The starting design is a nanobody directed at a nucleotidyltransferase domain-containing protein from Spirochaetota. The model cannot place it on the target with any confidence, so it begins with no dependable contacts. Every structure and outcome here is computed, not measured, with each effect judged by comparing predicted interfaces.

Target: MKLPKQTLIQLKALLWQDERIAAAYLLGSAASGRMRPDSDIDVAILPVQGLSFTSLDRAELAGRLSYELGRSVDMGLLSSANLVYSRQVLEKGARLFMKNPLYVQLMETTLLSMYLWFNEERKELLHAYRNR

Starting nanobody: QVQLQESGGGLVQAGGSLRLSCAASGSVYILPIMTWYRQAPGKQREWVATMFALPFAFYASSVEGRFTLSRDNAKNTVYLQMNSLKPEDTAVYYCNLRKGGEQYWGQGTQVTVSS

This is the structural model for those sequences.
């Protein structure tokens, strides 16, 4: 099943309104159109440049989205601290929007380049960066 | 074709500072991966630090806190500021550029730290 169109529009609008977010991405079964009626909505965000988006900030936003959408929302973060996750988002996810195209595209390219470099040169460290 | 030129090496006393430069010329993309390596006599070449297009920089544990990468995009140049130098930092320092599937190397610059 696909994510309902009205739910997608509302999700985009709620994320767009948050000034802390530079880009948002849809993941998992929602992105592939293979949702069950009780599936979670998996979302990833890229914060604006220079902003620290804490785990509390993510939990509060995810909770508000879940309430407004009537369906559980899980939220992840693109960051240089988790290159494996960031690569998965950029490779398999669907970008919902980007507010600052120059910054977002440069950051996406940078995260992928970092993944590739660590994968070739320092593969053992990719797992260590997951815990940051 | 890309050419790399290192400069800034020399002789310095322990505790001193040097700044290495790696200037790139030729067909250079705005988003290259620039890496410093070093090789001391009788040792294997050692990764020192890497800078990506955004000012993300990563350092070997042996130099973290003492060495700092920076870049001047107008000059296509990456700098390695080396502070609190130790005799163990004595080596030939090499600049490396990754561009697509190719690597480019400079000829190296000697850094010698005396006690």
């Amino acid at each position: 099943m696909k994510l309902p169109k009205q739910t997608l529009i509302q999700l985009k609008a709620l994320l767009w309104q948050d000034e802390r977010i530079a880009a948002a991405y849809l993941l998992g079964s929602a992105a592939s159109g293979r949702m069950r009626p009780d599936s979670d909505i998996d979302v990833a965000i890229l914060p604006v440049q220079g902003l620290s988006f804490t785990s509390l900030d993510r939990a509060e936003l995810a909770g508000r989205l879940s309430y407004e959408l009537g369906r559980s929302v899980d939220m992840g973060l693109l960051s240089s601290a988790n290159l494996v996750y960031s690569r998965q988002v950029l490779e398999k996810g669907a970008r919902l929007f980007m507010k600052n195209p120059l910054y977002v595209q440069l950051m996406e390219t940078t995260l992928l380049s970092m993944y590739l470099w660590f994968n070739e040169e320092r593969k053992e460290l990719l797992h260590a960066y997951r815990n940051r | 074709q890309v050419q790399l030129q290192e400069s800034g090496g020399g002789l310095v006393q322990a505790g001193g500072s040097l700044r290495l430069s790696c200037a790139a010329s030729g067909s250079v993309y705005i988003l290259p991966i620039m890496t410093w390596y070093r090789q001391a006599p009788g040792k294997q070449r050692e990764w020192v630090a890497t800078m990506f297009a955004l000012p993300f920089a990563f350092y070997a544990s042996s130099v973290e806190g003492r060495f700092t990468l920076s870049r001047d995009n107008a000059k296509n140049t990456v700098y390695l500021q080396m502070n609190s130098l130790k005799p163990e930092d004595t080596a030939v320092y090499y600049c490396n550029l990754r561009k697509g599937g190719e690597q480019y190397w400079g000829q190296g610059t000697q850094v010698t730290v005396s006690s």

Residues are numbered sequentially along each chain, not by an antibody scheme. Each mutant is built from and compared with the best design so far, called the reference.

## Positions 52 and 98

What do F52L in CDR2 and R98T in CDR3 do, when neither Phe52 nor Arg98 has a known target partner? The mutant is predicted to bind worse than the start, which remains the reference. Its placement is also uncertain, so contacts cannot explain the cost of giving up the aromatic ring and positive charge.

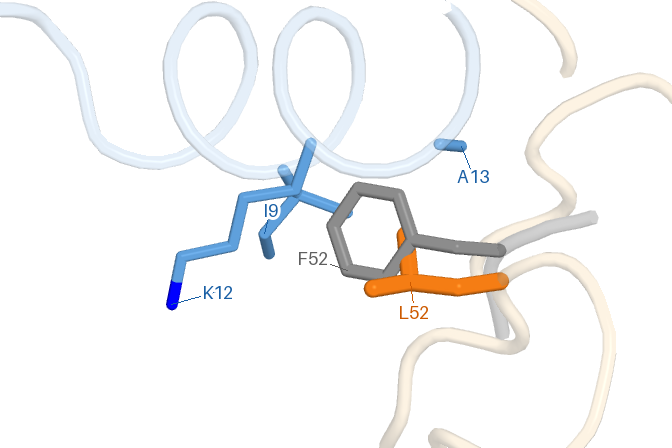
F52L near target Ile9, Lys12 and Ala13, with the old binder laid onto the new pose (old side chain gray, new orange, target blue). Here and below, any dashes link polar atoms that lie close in one sampled model; the description keeps to bonds found in a majority of the models.

## Positions 54 and 58

With the binder's Leu54 and Phe58 equally unplaced, how does L54F with F58M fare? It scores below the reference and is dropped. CDR2 gains a ring at one position and loses one at another, but no reliable pose emerges to show which matters.

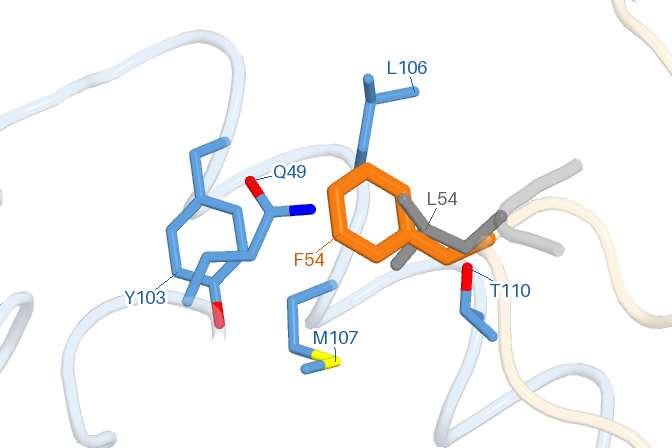
L54F with target Gln49, Tyr103, Leu106, Met107 and Thr110.

## Positions 29 and 57

What follows from Y29G in CDR1 and A57V in CDR2, again at residues with no established contacts? Predicted binding is stronger, and this mutant becomes the reference. It has a credible pose, although neither Gly29 nor Val57 steadily touches the target. Flexible glycine or branched valine may help the loops take a suitable shape, but their effects cannot be separated.

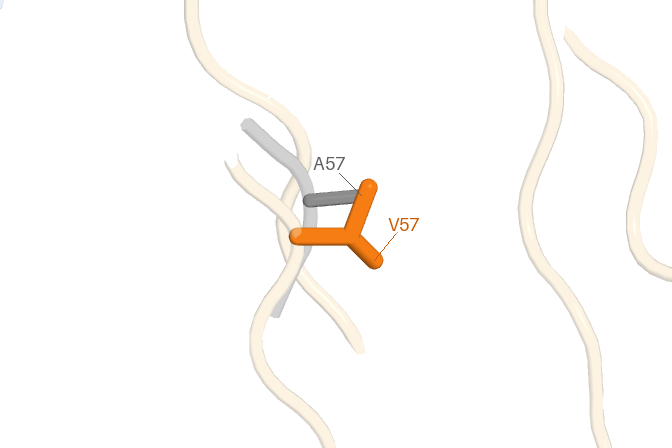
A57V, with no target residue close enough to draw.

## Position 58

The binder's Phe58 now rests against target Met114, Phe118 and Tyr129, so what does F58I do? The mutant is expected to be a weaker binder and is set aside.

Ile58 touches Trp117 and Phe118 instead. Hydrogen bonds appear from binder Tyr37 to target Glu121 and from the binder's Leu54 backbone to target Thr110. However, binder Trp47 loses Arg122 and Leu125, and binder Phe52 loses Phe118. The broad ring probably seats the nanobody in a way that a smaller, branched side chain cannot.

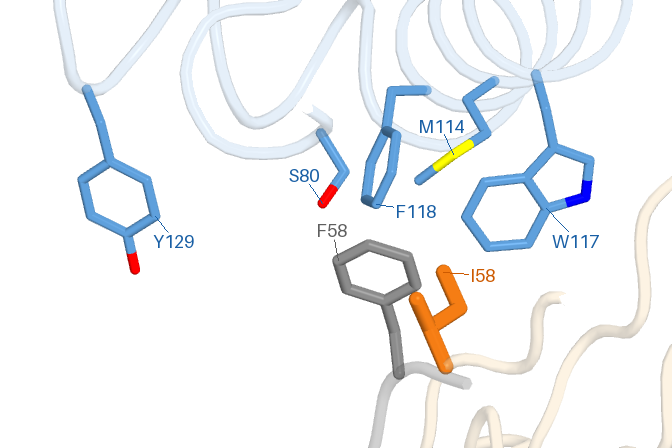
F58I with target Ser80, Met114, Trp117, Phe118 and Tyr129.

## Position 32

How does P32D affect the design, given that Pro32 in CDR1 has no consistent target contact? By the model, this mutant is more likely to bind, and it takes over as the reference. Asp32 makes no steady contact either, but binder Ile30 now meets target Leu106, while Ala53 and Leu54 reach target Thr110. Replacing the rigid proline may let the neighbouring loops settle against this helix.

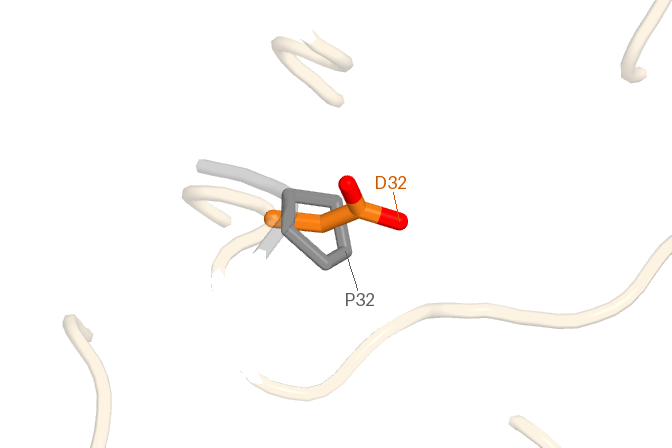
P32D, with no target residue near enough to show.

## Positions 31 and 35

What happens with L31K and T35D, where binder Leu31 lies against target Thr109 and Thr35 only grazes Trp117? The mutant scores far below the reference and is discarded. The model no longer finds a dependable pose. Both mutations bring charge to a largely nonpolar interface, where shedding water would be costly, and either could be responsible.

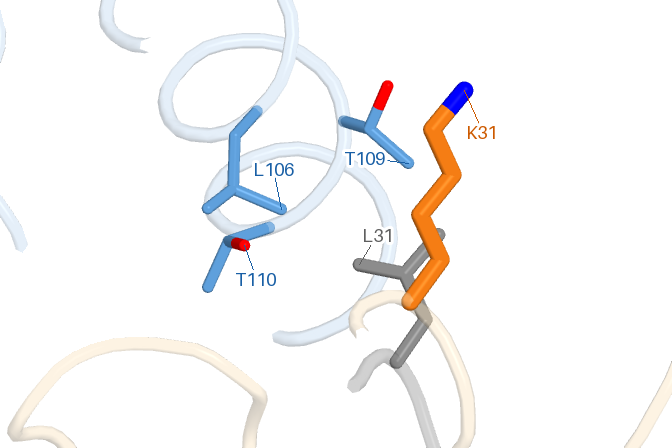
L31K with target Leu106, Thr109 and Thr110.

## Positions 55 and 99

Neither Pro55 in CDR2 nor Lys99 in CDR3 holds a steady target contact, so what comes of P55N with K99S? This mutant is predicted to bind better and becomes the reference. Asn55 and Ser99 also lack steady partners, and binder Leu54 loses its contact with target Thr110. The contacts do not explain the gain, which might reflect a freer CDR2 backbone or the removal of a charge.

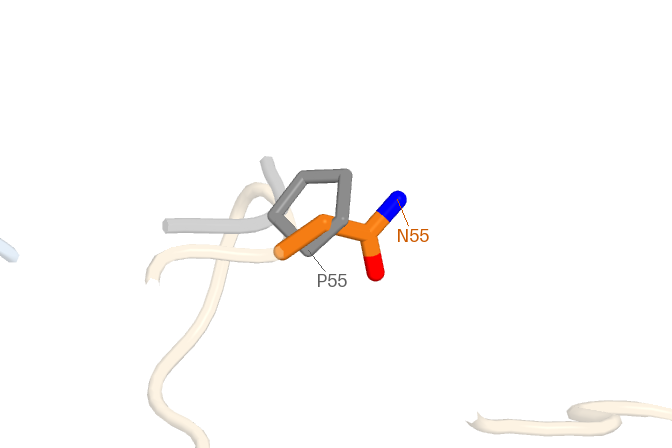
P55N, with no target residue within drawing range.

## Positions 33 and 53

What is the effect of I33V and A53L, when binder Ile33 touches target Trp117 and Ala53 touches Thr110? Predicted binding is weaker, so the reference stays.

Val33 keeps Trp117, Leu53 contacts Leu106 instead of Thr110, and binder Phe52 picks up Ser113. In CDR1, Ile30 loses target Leu106 and Leu31 loses Thr109. The larger leucine may crowd that loop off the helix, though the shorter valine could contribute.

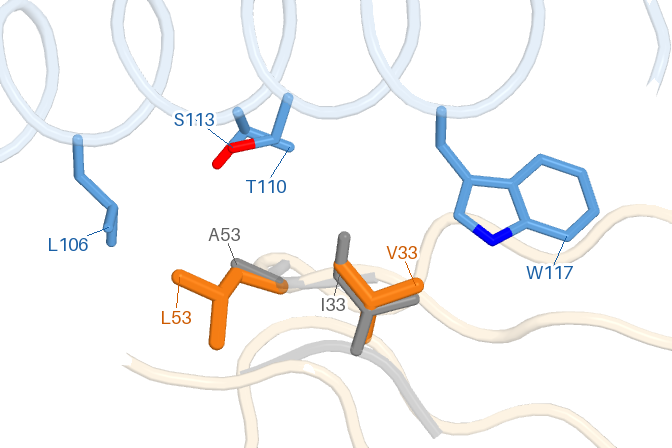
A53L and I33V with target Leu106, Thr110, Ser113 and Trp117.

## Positions 50 and 54

Binder Thr50 sits against target Trp117, and Leu54 against Leu106 and Met107, so how do T50S and L54A fare? The mutant is much less likely to bind, by the model, and is not kept. Its position on the target becomes uncertain. Both mutations trim away carbon atoms, probably leaving too little nonpolar surface to fit these partners.

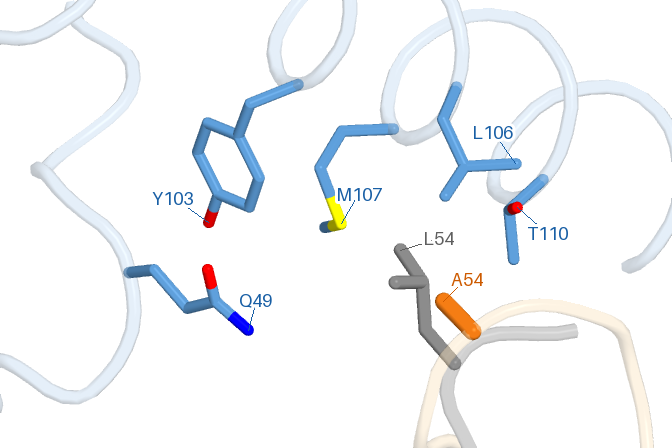
L54A with target Gln49, Tyr103, Leu106, Met107 and Thr110.

## Positions 52 and 59

What do F52N and Y59F do, when binder Phe52 nestles against target Met114, Trp117 and Phe118, and Tyr59 just brushes Tyr129? The mutant is predicted to bind far worse, leaving the reference unchanged. No reliable pose remains. Small, polar asparagine is a poor substitute for a ring in this hydrophobic cluster, making it the likelier cause, although it is not tested alone.

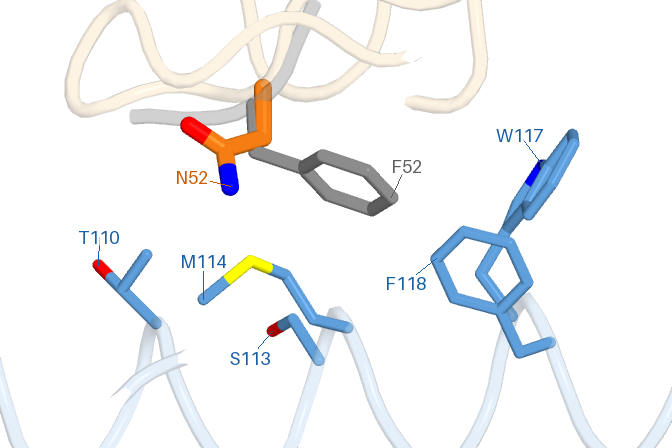
F52N with target Thr110, Ser113, Met114, Trp117 and Phe118, the mutant laid onto the earlier design's pose.

## Positions 58 and 98

Binder Phe58 contacts target Met114, Phe118 and Tyr129, while Arg98 lies against Trp117 and Glu121 and forms salt bridges with Glu120 and Glu121. What happens with F58L and R98Q? The mutant is expected to be a much weaker binder and is dropped.

Leu58 touches Met114 and Trp117, and Gln98 keeps only Trp117. Binder Thr50 gains a hydrogen bond to Trp117, and Phe52 trades Phe118 for Ser113. Neutral glutamine cannot form salt bridges, and leucine, like isoleucine earlier, misses Tyr129. Both losses plausibly matter.

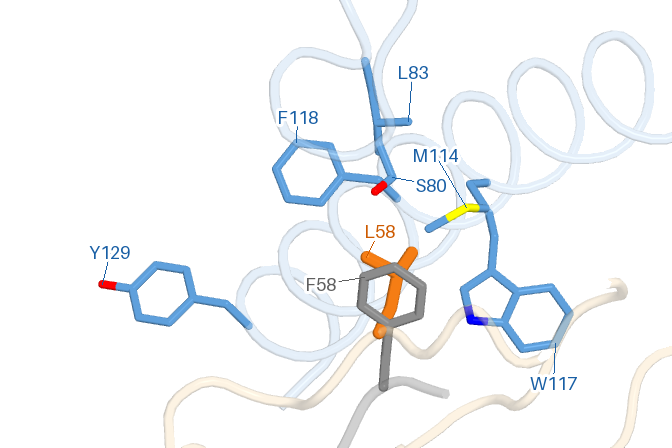
F58L with target Ser80, Leu83, Met114, Trp117, Phe118 and Tyr129.

## Positions 33 and 52

Binder Ile33 and Phe52 both touch target Trp117, with Phe52 also meeting Met114 and Phe118, so what follows from I33W and F52I? Predicted binding is far weaker, and the reference stands. The model cannot place the mutant confidently. Tryptophan may be too bulky at 33, or isoleucine may lack the flat face needed at 52. Being hydrophobic appears not to be enough.

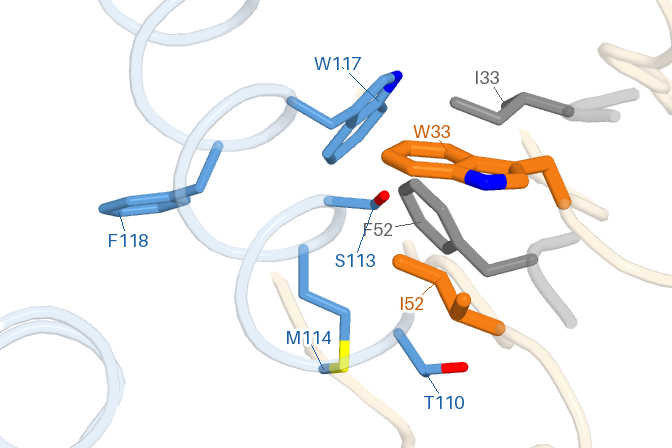
F52I and I33W with target Thr110, Ser113, Met114, Trp117 and Phe118.

## Positions 54 and 98

How does L54K with R98Q fare, given that binder Leu54 covers target Leu106 and Met107, and Arg98 touches Trp117 and pairs with Glu120 and Glu121? It scores well below the reference and is discarded. The pose becomes unreliable. The pair removes a positive charge from an acidic patch and adds one beside hydrophobic residues, and each change is probably unfavourable.

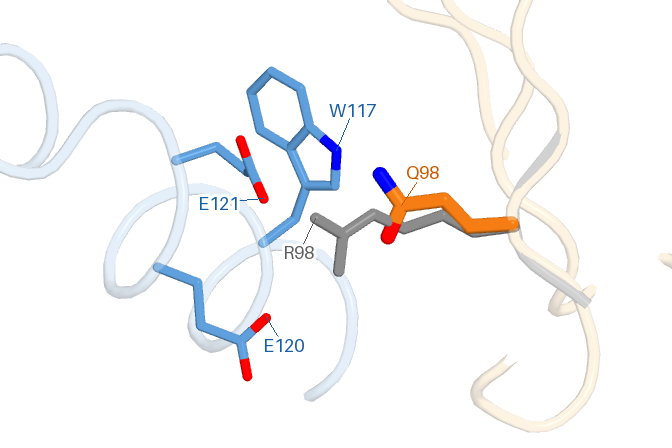
R98Q with target Trp117, Glu120 and Glu121, the mutant laid onto the earlier design's pose.

## Positions 56 and 98

Binder Phe56 fits against target Ser80, Met107, Thr110 and Met114, and Arg98 against Trp117, Glu120 and Glu121. What do F56W and R98T do? By the model, the mutant is far less likely to bind, so neither mutation is kept. It has no trustworthy pose. Threonine has neither arginine's reach nor its charge, and tryptophan may overfill the space at 56, but the pair cannot be disentangled.

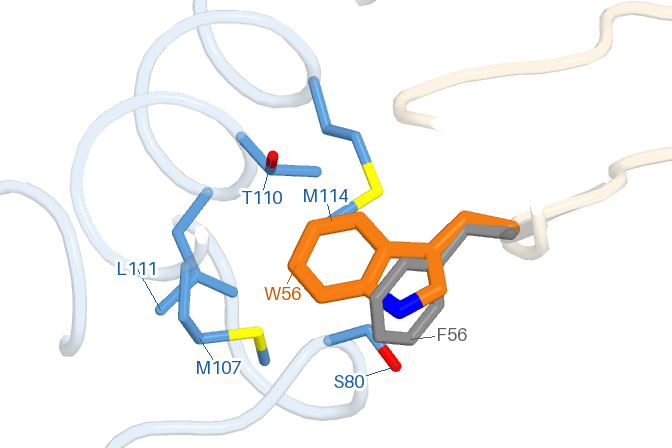
F56W with target Ser80, Met107, Thr110, Leu111 and Met114, the mutant laid onto the earlier design's pose.

## Position 56

What does F56L do alone, replacing the binder's ring against target Ser80, Met107, Thr110 and Met114? The mutant is predicted to bind worse and is set aside. Leu56 retains Ser80, Met107 and Met114 but misses Thr110, and binder Phe52 loses target Phe118. Phenylalanine probably fills this space more completely and helps hold the rest of CDR2 in place.

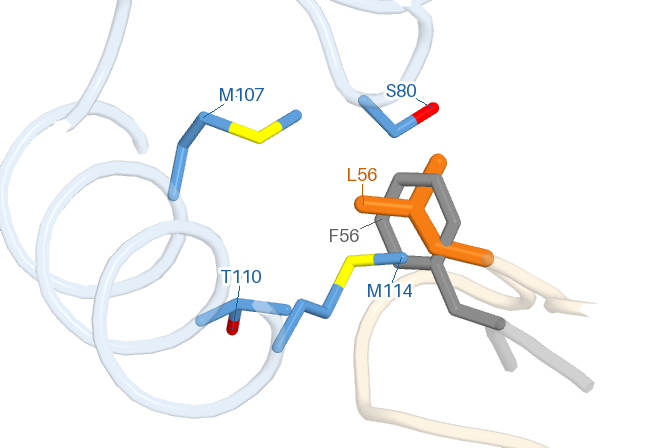
F56L with target Ser80, Met107, Thr110 and Met114.

## Positions 30 and 52

With binder Ile30 on target Leu106, and Phe52 on Met114, Trp117 and Phe118, what comes of I30F and F52Y? A much weaker binder is expected, and the reference is retained. The model loses confidence in the placement. Tyrosine keeps the ring but may bury a hydroxyl without a partner, while phenylalanine may be too large at 30.

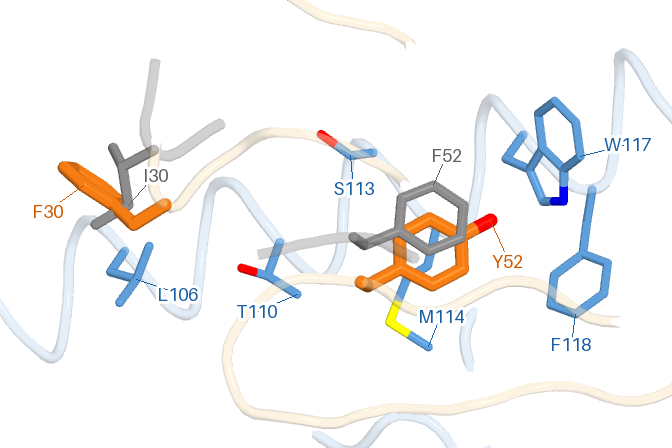
F52Y and I30F with target Leu106, Thr110, Ser113, Met114, Trp117 and Phe118.

## Positions 52 and 53

What happens when F52L replaces the binder's ring on target Met114, Trp117 and Phe118, and A53S changes the alanine on Thr110? The mutant scores far below the reference and is not carried forward. No dependable pose is found. Leucine would cover less of the aromatic cluster, and serine adds polarity at a close contact, so either may contribute.

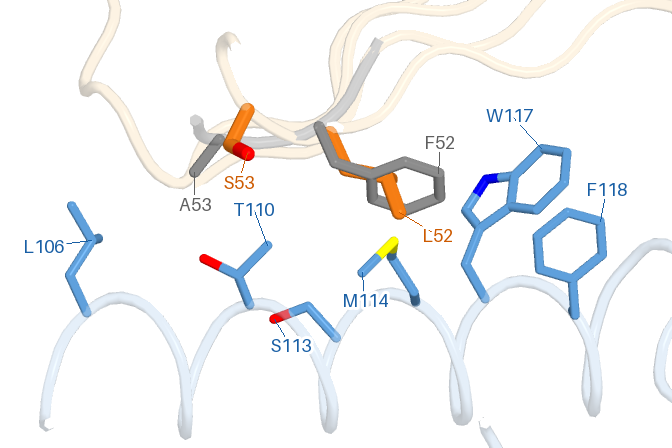
F52L and A53S with target Leu106, Thr110, Ser113, Met114, Trp117 and Phe118, the mutant laid onto the earlier design's pose.

## What the predictions favor

The best design carries Y29G, P32D, P55N, A57V and K99S. It is predicted to bind far better than the start, with a confidently modelled interface.

Best design: QVQLQESGGGLVQAGGSLRLSCAASGSVGILDIMTWYRQAPGKQREWVATMFALNFVFYASSVEGRFTLSRDNAKNTVYLQMNSLKPEDTAVYYCNLRSGGEQYWGQGTQVTVSS

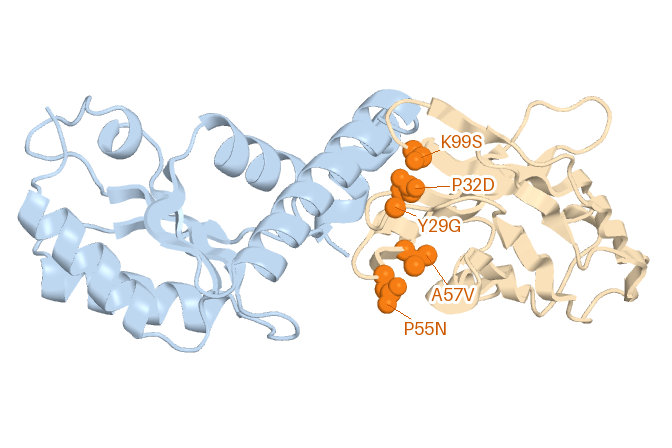
The whole final complex, with the target pale blue, the binder pale orange and side chains that differ from the start as orange spheres.

The predictions favor a binder that covers the target's largely hydrophobic helical surface from Leu106 to Tyr129. CDR2 supplies the core through phenylalanines: Phe52 on Met114, Trp117 and Phe118; Phe56 on Ser80, Met107, Thr110 and Met114; and Phe58 on Met114, Phe118 and Tyr129. Single mutations support the rings at 56 and 58. Every replacement at 52 also scores lower, but always alongside another mutation.

Around this core, the model favors modest, mostly nonpolar side chains. Binder Ile30, Leu31 and Leu54 gather at target Leu106, Ala53 fits against Thr110, and Ile33 and Thr50 meet Trp117. Framework Trp47, never mutated here, spans target Trp117, Arg122 and Leu125. At 98, a long, positive side chain suits target Glu120 and Glu121, though this too is inferred from paired mutations.

The retained mutations all lie at positions without steady target contact, and two remove prolines, suggesting that loop shape is the place to seek gains. The predictions argue against shrinking or enlarging the closely fitted side chains, putting charged or polar groups on the hydrophobic face, and giving up the salt bridges of Arg98.